# Designing a minibinder for the RNase III domain of Ribonuclease 3

A tyrosine, with its broad ring and hydrogen-bonding tip, sits on a helix beside a patch of leucines and isoleucines in our target, the RNase III domain of Ribonuclease 3 from Clostridium acetobutylicum. All structures and binding outcomes here come from computational prediction, not measurement.

Target sequence: LEELESKLGIEFQNINLLVTALTHSSYANENKNAEYNERLEFLGDAVLQLSISEYFFKKYPTISEGELTKKRALVVCGMSLHSIGERWQLGKYIRMSHGEELTGGRTRVSIIADCVEAVIAAIYLDKG

Starting minibinder, 73 residues: SRREKRRRLARRALRKARKLLRELKEKYAAAPSKELKDAIEATQDFIEDLKNGEFTVHDIIVFFIIEALLGNQ

In silico complex, binder last:
């Protein structure tokens, strides 16, 4: 995980936040008491939406609400989040079941996109 | 140490922002576009905000997202 912290540019005070963000529910099914990333994903979606909304609101003070909504959608869509996760090389750090891995879970768009949101929540909780 | 943690975060973000700015300028020199010019200006503005201490965790998150998206190109 030190390699991932270096790539993100974040030194976590509570590394367990990052570990949880990188834990797919299939791993918890095979490993009792493992926390998994779904609650962090929930929070991360809200953090991402707020952060991007505020940024665009300030940057583009004269465009319409409709245009702001369209711009935000391009950034926060699943394919964009997947692209971010590929840039961070998240797939190799995700904990998942053997079965999930065999079915291509480490490259699955939804799993990587969800982990991006979970990592954003981890940063927010650790640094906010 | 809260002030120290904030300075560490800013210093790390500044390093990433300066690297991105160099990469964007190289791309612009090779193939100028309005999108690249806007990205360069946005990155320069962010660098200035970091140097002035005028940022929140939300600003850092936004930058990491933008850097990741532009870094894929």
């Amino acid at each position: 995980l030190e390699e991932l912290e270096s790539k993100l540019g974040i030194e976590f005070q509570n590394i367990n936040l990052l570990v949880t963000a990188l834990t797919h529910s299939s791993y918890a099914n095979e490993n009792k008491n493992a926390e998994y990333n779904e609650r962090l994903e929930f929070l991360g979606d809200a953090v991402l939406q707020l952060s991007i909304s505020e940024y665009f609101f300030k940057k583009y003070p004269t465009i319409s609400e409709g245009e702001l909504t369209k711009k935000r959608a391009l950034v926060v869509c699943g394919m964009s989040l997947h692209s971010i996760g590929e840039r961070w090389q998240l797939g190799k750090y995700i904990r998942m079941s053997h079965g999930e891995e065999l079915t291509g879970g480490r490259t699955r768009v939804s799993i990587i996109a969800d982990c991006v949101e979970a990592v954003i929540a981890a940063i927010y909780l650790d640094k906010g | 140490s809260r002030r120290e943690k904030r300075r560490r975060l800013a210093r790390r973000a500044l390093r990433k922002a300066r690297k991105l700015l160099r990469e964007l300028k190289e791309k612009y020199a090779a193939a100028p576009s309005k999108e690249l010019k806007d990205a360069i200006e946005a990155t320069q503005d962010f660098i200035e905000d970091l140097k002035n201490g005028e940022f929140t965790v939300h600003d850092i998150i936004v930058f990491f997202i933008i850097e990741a998206l532009l870094g894929n190109q």

The binder's third helix lies across that tyrosine, Tyr55, and the hydrophobic patch, while its first helix meets the target from Lys7 to Gln13. Each design adds a mutation to the baseline, meaning the best design so far.

## The third and first helices

Q: What does Ala68Leu do, late in the binder's third helix?

A: It is predicted to be severely damaging. Alanine nestles against target Ile84, Arg87 and Trp88, whereas the leucine design cannot be placed reliably on the target. The space probably fits a methyl group and little more.

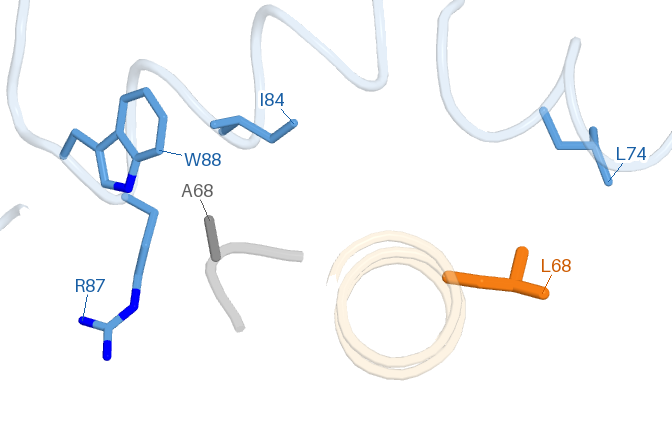
Ala68Leu laid onto the earlier pose, with the old side chain gray, the new one orange, and target Ile84, Arg87 and Trp88 blue. Only one of the repeated predictions is pictured each time, with dashes for its possible hydrogen bonds; only those that persist from model to model count as bonds in the text.

Q: How does Leu9Ser, in the first helix, fare?

A: Predicted affinity is far lower. Leucine only grazes target Ile10, yet with serine no dependable binding arrangement emerges. So light a contact hardly explains the loss; serine may support the binder's own helix less well.

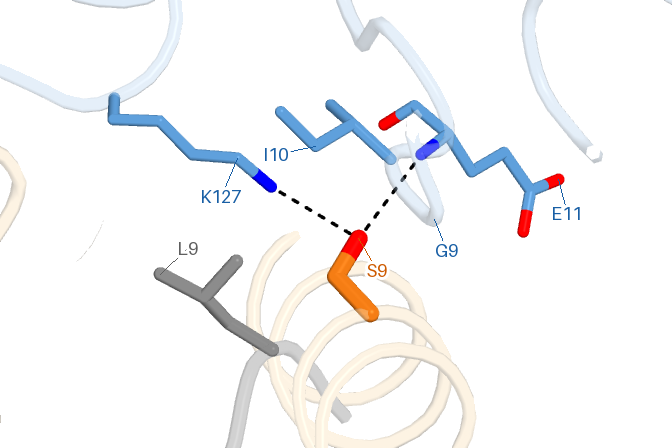
Leu9Ser beside target Gly9, Ile10, Glu11 and Lys127.

Q: What about Lys5Tyr, a turn earlier?

A: Predicted affinity is lower. Tyrosine keeps lysine's contact with target Gln13 and adds Lys127, but binder Val57 loses target Gly128 and binder Ile61 loses target Tyr124. Accommodating the ring may disturb the third helix.

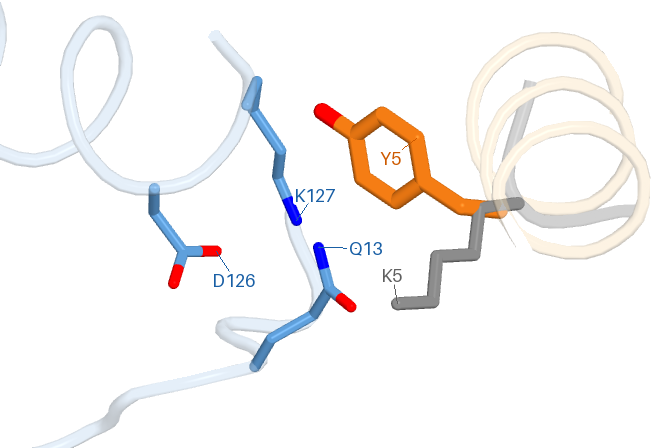
Lys5Tyr with target Gln13, Asp126 and Lys127.

Q: What happens with Val62Tyr, in the third helix?

A: The mutation is predicted to be damaging. Valine rests against target Ser51 and Tyr55, and with tyrosine the binder's placement becomes uncertain. A large ring with a polar tip seems a poor substitute for a compact hydrocarbon.

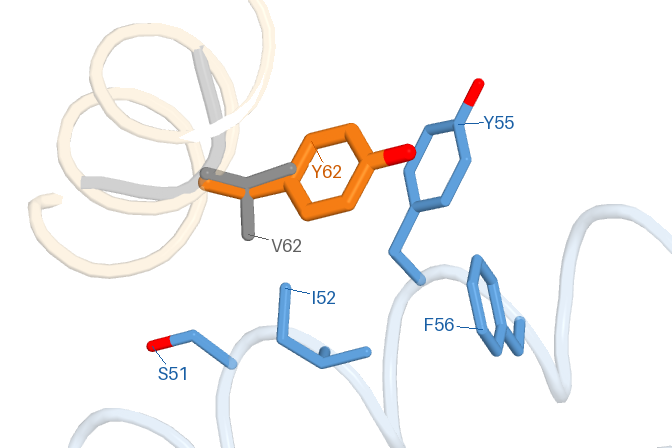
Val62Tyr with target Ser51, Ile52, Tyr55 and Phe56.

## The second helix and the hydrophobic patch

Q: What is the effect of Ala42Ser, in the second helix?

A: Predicted affinity is much higher, and this design becomes the baseline. Alanine only brushes target Tyr55 and Lys59, while serine forms a hydrogen bond to Lys59. Binder Ile61 also gains target Ile123. The hydroxyl plausibly gives the lysine a partner while adding little bulk.

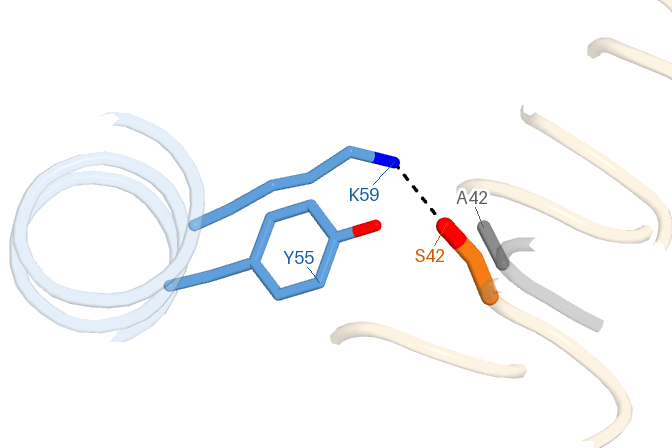
Ala42Ser beside target Tyr55 and Lys59.

Q: How does Ile65Lys, midway along the third helix, compare?

A: It is predicted to be very damaging. Isoleucine sits among target Leu48, Ile52, Ile84 and Ile120, and the lysine design yields no trustworthy complex. Burying a charge among these nonpolar side chains is probably too costly.

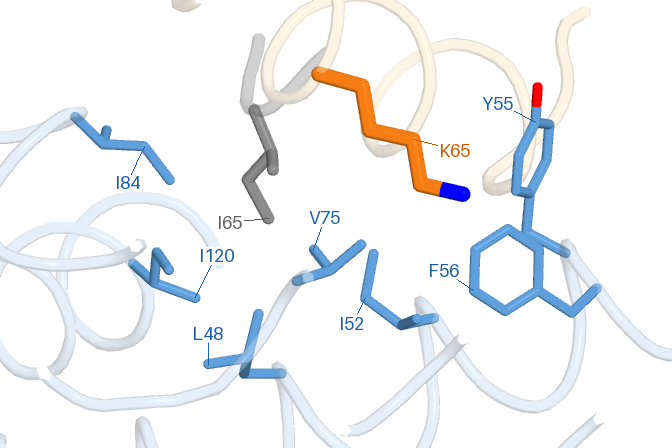
Ile65Lys laid onto the earlier pose, among target Leu48, Ile52, Ile84 and Ile120.

Q: And Leu69Phe, one turn further on?

A: Predicted affinity falls sharply. Leucine contacts target Ile84, whereas phenylalanine meets Leu74, Val75 and Ser80. Binder Phe64 and Ile66 gain contacts, but binder Val57 loses target Tyr124 and Gly128, and binder Leu9 loses target Lys127. The ring may shift the helix, loosening its opposite end.

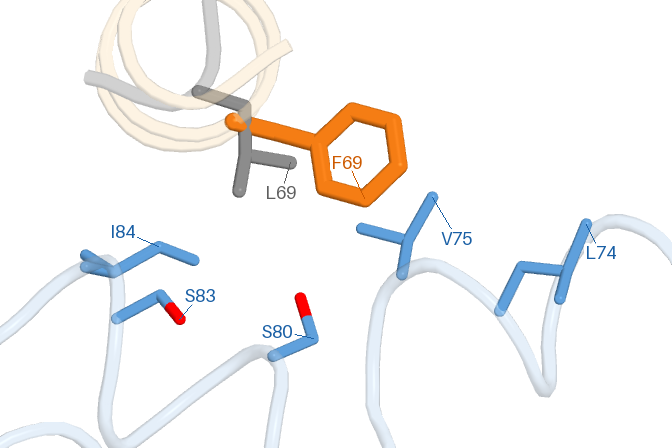
Leu69Phe with target Leu74, Val75, Ser80 and Ile84.

Q: What does Asp49Leu do in the second helix?

A: It is predicted to be strongly advantageous and joins Ala42Ser in the baseline. Neither side chain holds a lasting contact with the target. Elsewhere, binder Arg12 gains target Glu11, and binder Asp38 meets target Lys59, hydrogen-bonding through its backbone, while binder His58 and Ile61 lose some packing. The benefit looks indirect: leucine favors helices more than aspartate does and may steady the fold.

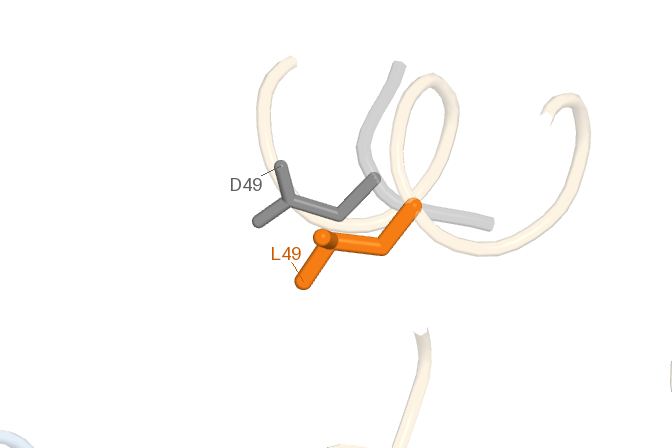
Asp49Leu, with no target residue near enough to draw.

## The binder's two ends

Q: How does Gln73Ile, at the binder's C-terminus, fare?

A: Predicted affinity is much lower. Glutamine lightly touches target Arg87, and isoleucine finds no stable partner. Binder Ile61 and Ile65 gain packing, but binder Asp38 loses target Lys59 and Tyr60. How the terminus causes these distant changes is unclear.

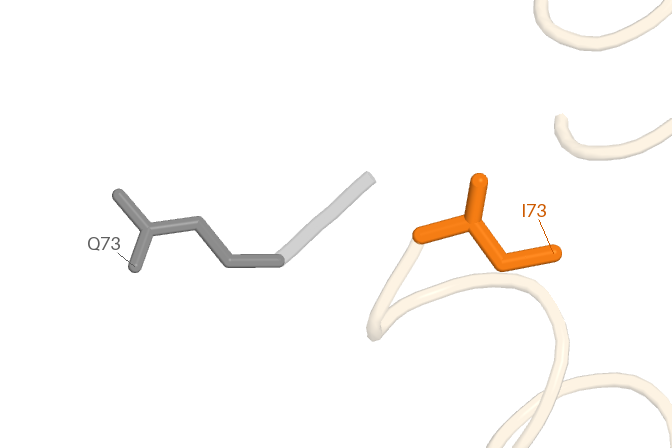
Gln73Ile, with the old binder laid onto the new pose and no target residue close enough to show.

Q: What follows from Lys5Arg, near the N-terminus?

A: It is predicted to be tolerated, with no real gain, so the baseline keeps lysine. Arginine still lies against target Gln13, though without lysine's hydrogen bond. That bond appears dispensable when a long, positive side chain remains.

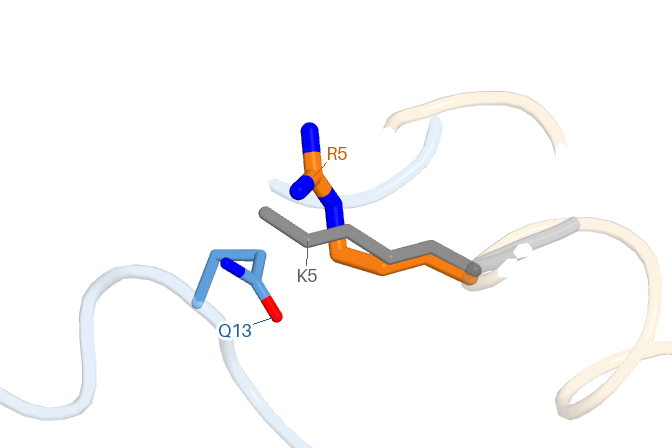
Lys5Arg beside target Gln13.

Q: Back at the C-terminus, what does Gln73Trp do?

A: The prediction is that it is highly damaging. Tryptophan gives up the faint contact with target Arg87 and settles on nothing else. The third helix gains packing, but binder Asp38 loses target Tyr60, and binder Glu41 loses its salt bridge to target Lys59. Both hydrophobic replacements here thus cost second-helix contacts, which may explain their outcomes.

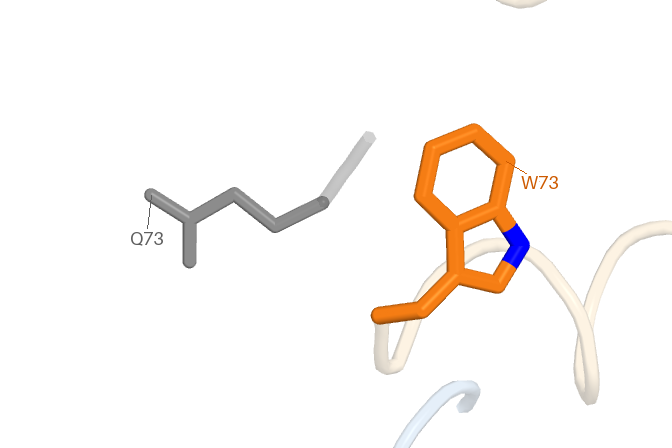
Gln73Trp, with the old binder laid onto the new pose and no target residue within drawing range.

## Around the rim and across the centre

Q: What happens with Ala13Leu, in the first helix?

A: Predicted affinity is about the same, and the baseline stands. Alanine makes no persistent contact, while leucine just reaches target Leu8 and Gly9. Extra third-helix packing may offset two losses: binder Arg12's packing against target Glu11, and binder Ser42's hydrogen bond to target Lys59.

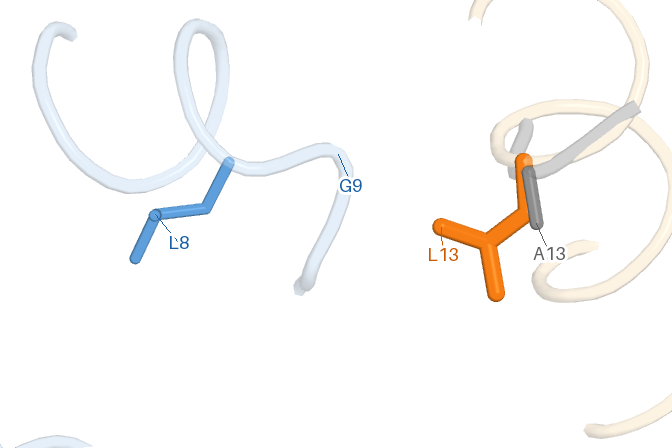
Ala13Leu near target Leu8 and Gly9.

Q: How about Asn72His, in the tail after the third helix?

A: It is predicted to be tolerated, but brings no clear benefit and is not kept. Both residues hydrogen-bond to target Arg87 through their backbone, which may be why the swap matters little. Binder Ala68 and Gln73 also add contacts with that arginine.

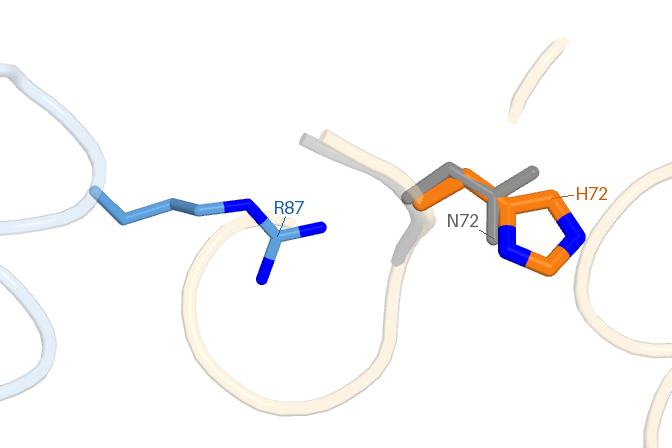
Asn72His beside target Arg87.

Q: What is the effect of Val62Gln, in the third helix?

A: Predicted affinity drops steeply. Valine's fit against target Ser51 and Tyr55 gives way to a complex with no reliable arrangement. Glutamine, like tyrosine, is longer and more polar than valine, so size, polarity or both could be responsible.

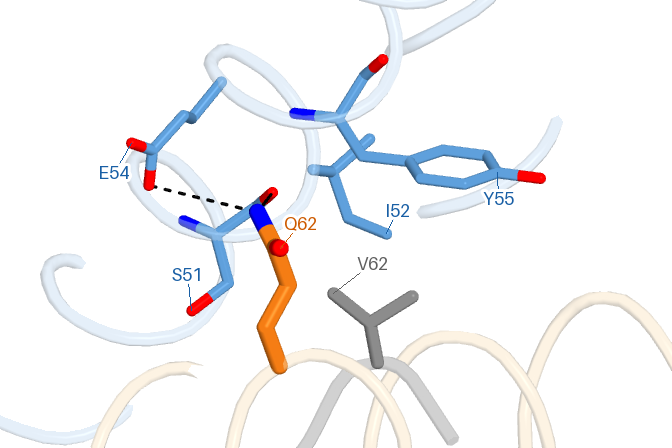
Val62Gln with target Ser51, Ile52, Glu54 and Tyr55.

Q: What does Lys34Thr do, early in the second helix?

A: Predicted affinity is essentially unchanged, so lysine stays. It only skims target Tyr60, and threonine makes no regular contact, suggesting that this position contributes little to the interface.

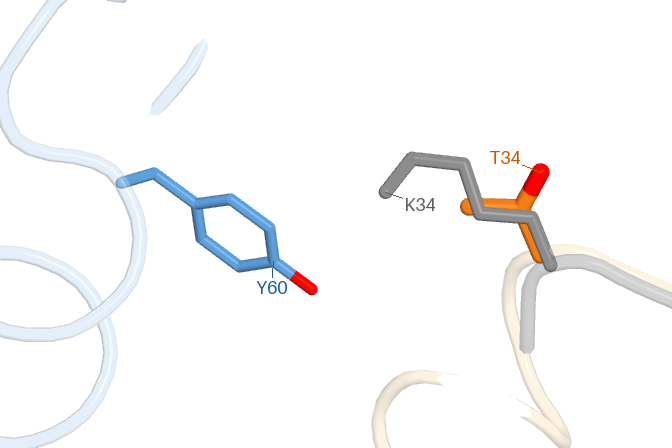
Lys34Thr near target Tyr60.

Q: How does Ile61Val, in the third helix, compare?

A: It is predicted to be heavily damaging. Valine keeps isoleucine's contact with target Ile120 and adds Ser51, and its neighbors gain packing. However, binder Ala68 and Asn72 lose target Arg87, and binder Asp38 loses packing against target Tyr60. Removing one carbon may let the helix settle differently, at the expense of the edges.

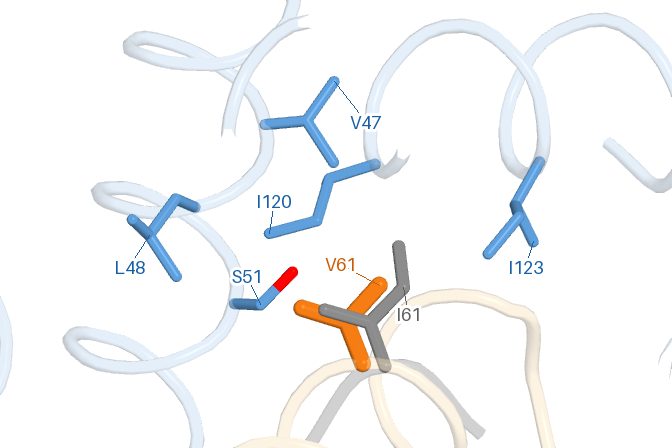
Ile61Val among target Val47, Leu48, Ser51, Ile120 and Ile123.

## The whole interface

The best design carries Ala42Ser/Asp49Leu, with a confidently modelled interface and far higher predicted affinity than the start.

Final sequence: SRREKRRRLARRALRKARKLLRELKEKYAAAPSKELKDAIESTQDFIELLKNGEFTVHDIIVFFIIEALLGNQ

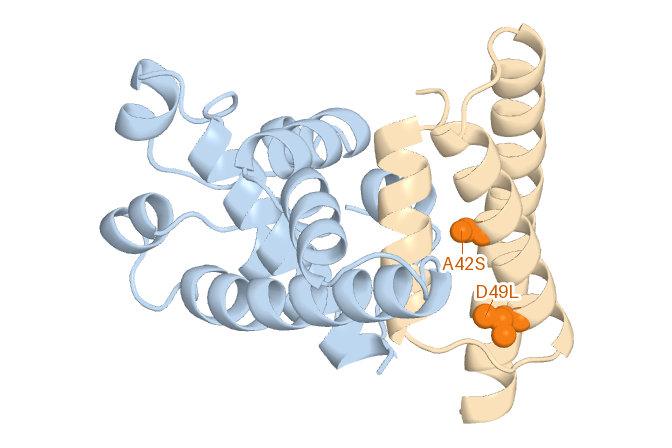
The final complex, with the target pale blue, the binder pale orange and the Ala42Ser/Asp49Leu side chains as orange spheres.

The predictions favor a closely fitted hydrophobic face on the binder's third helix: Ile61 against target Ile120, Val62 against target Ser51 and Tyr55, Ile65 against target Ile52 and Ile84, and both the small Ala68 and Leu69 against target Ile84.

Around that core, they favor polar partners. Binder Ser42 hydrogen-bonds to target Tyr55 and Lys59, with binder Asp38 and Glu41 also engaging that lysine. In the first helix, Arg8 and Arg12 form salt bridges with target Glu11, while position 5 suits a long, positive side chain. Leucine is preferred at binder positions 9 and 49, perhaps to support the fold.

In the binder, the predictions argue against more bulk at 68 or 69, a shorter side chain at 61, a longer polar one at 62, lysine at 65 and a hydrophobic residue at 73. Added core contacts are not enough, since several designs gain them, lose contacts at the rim and have much lower predicted affinity.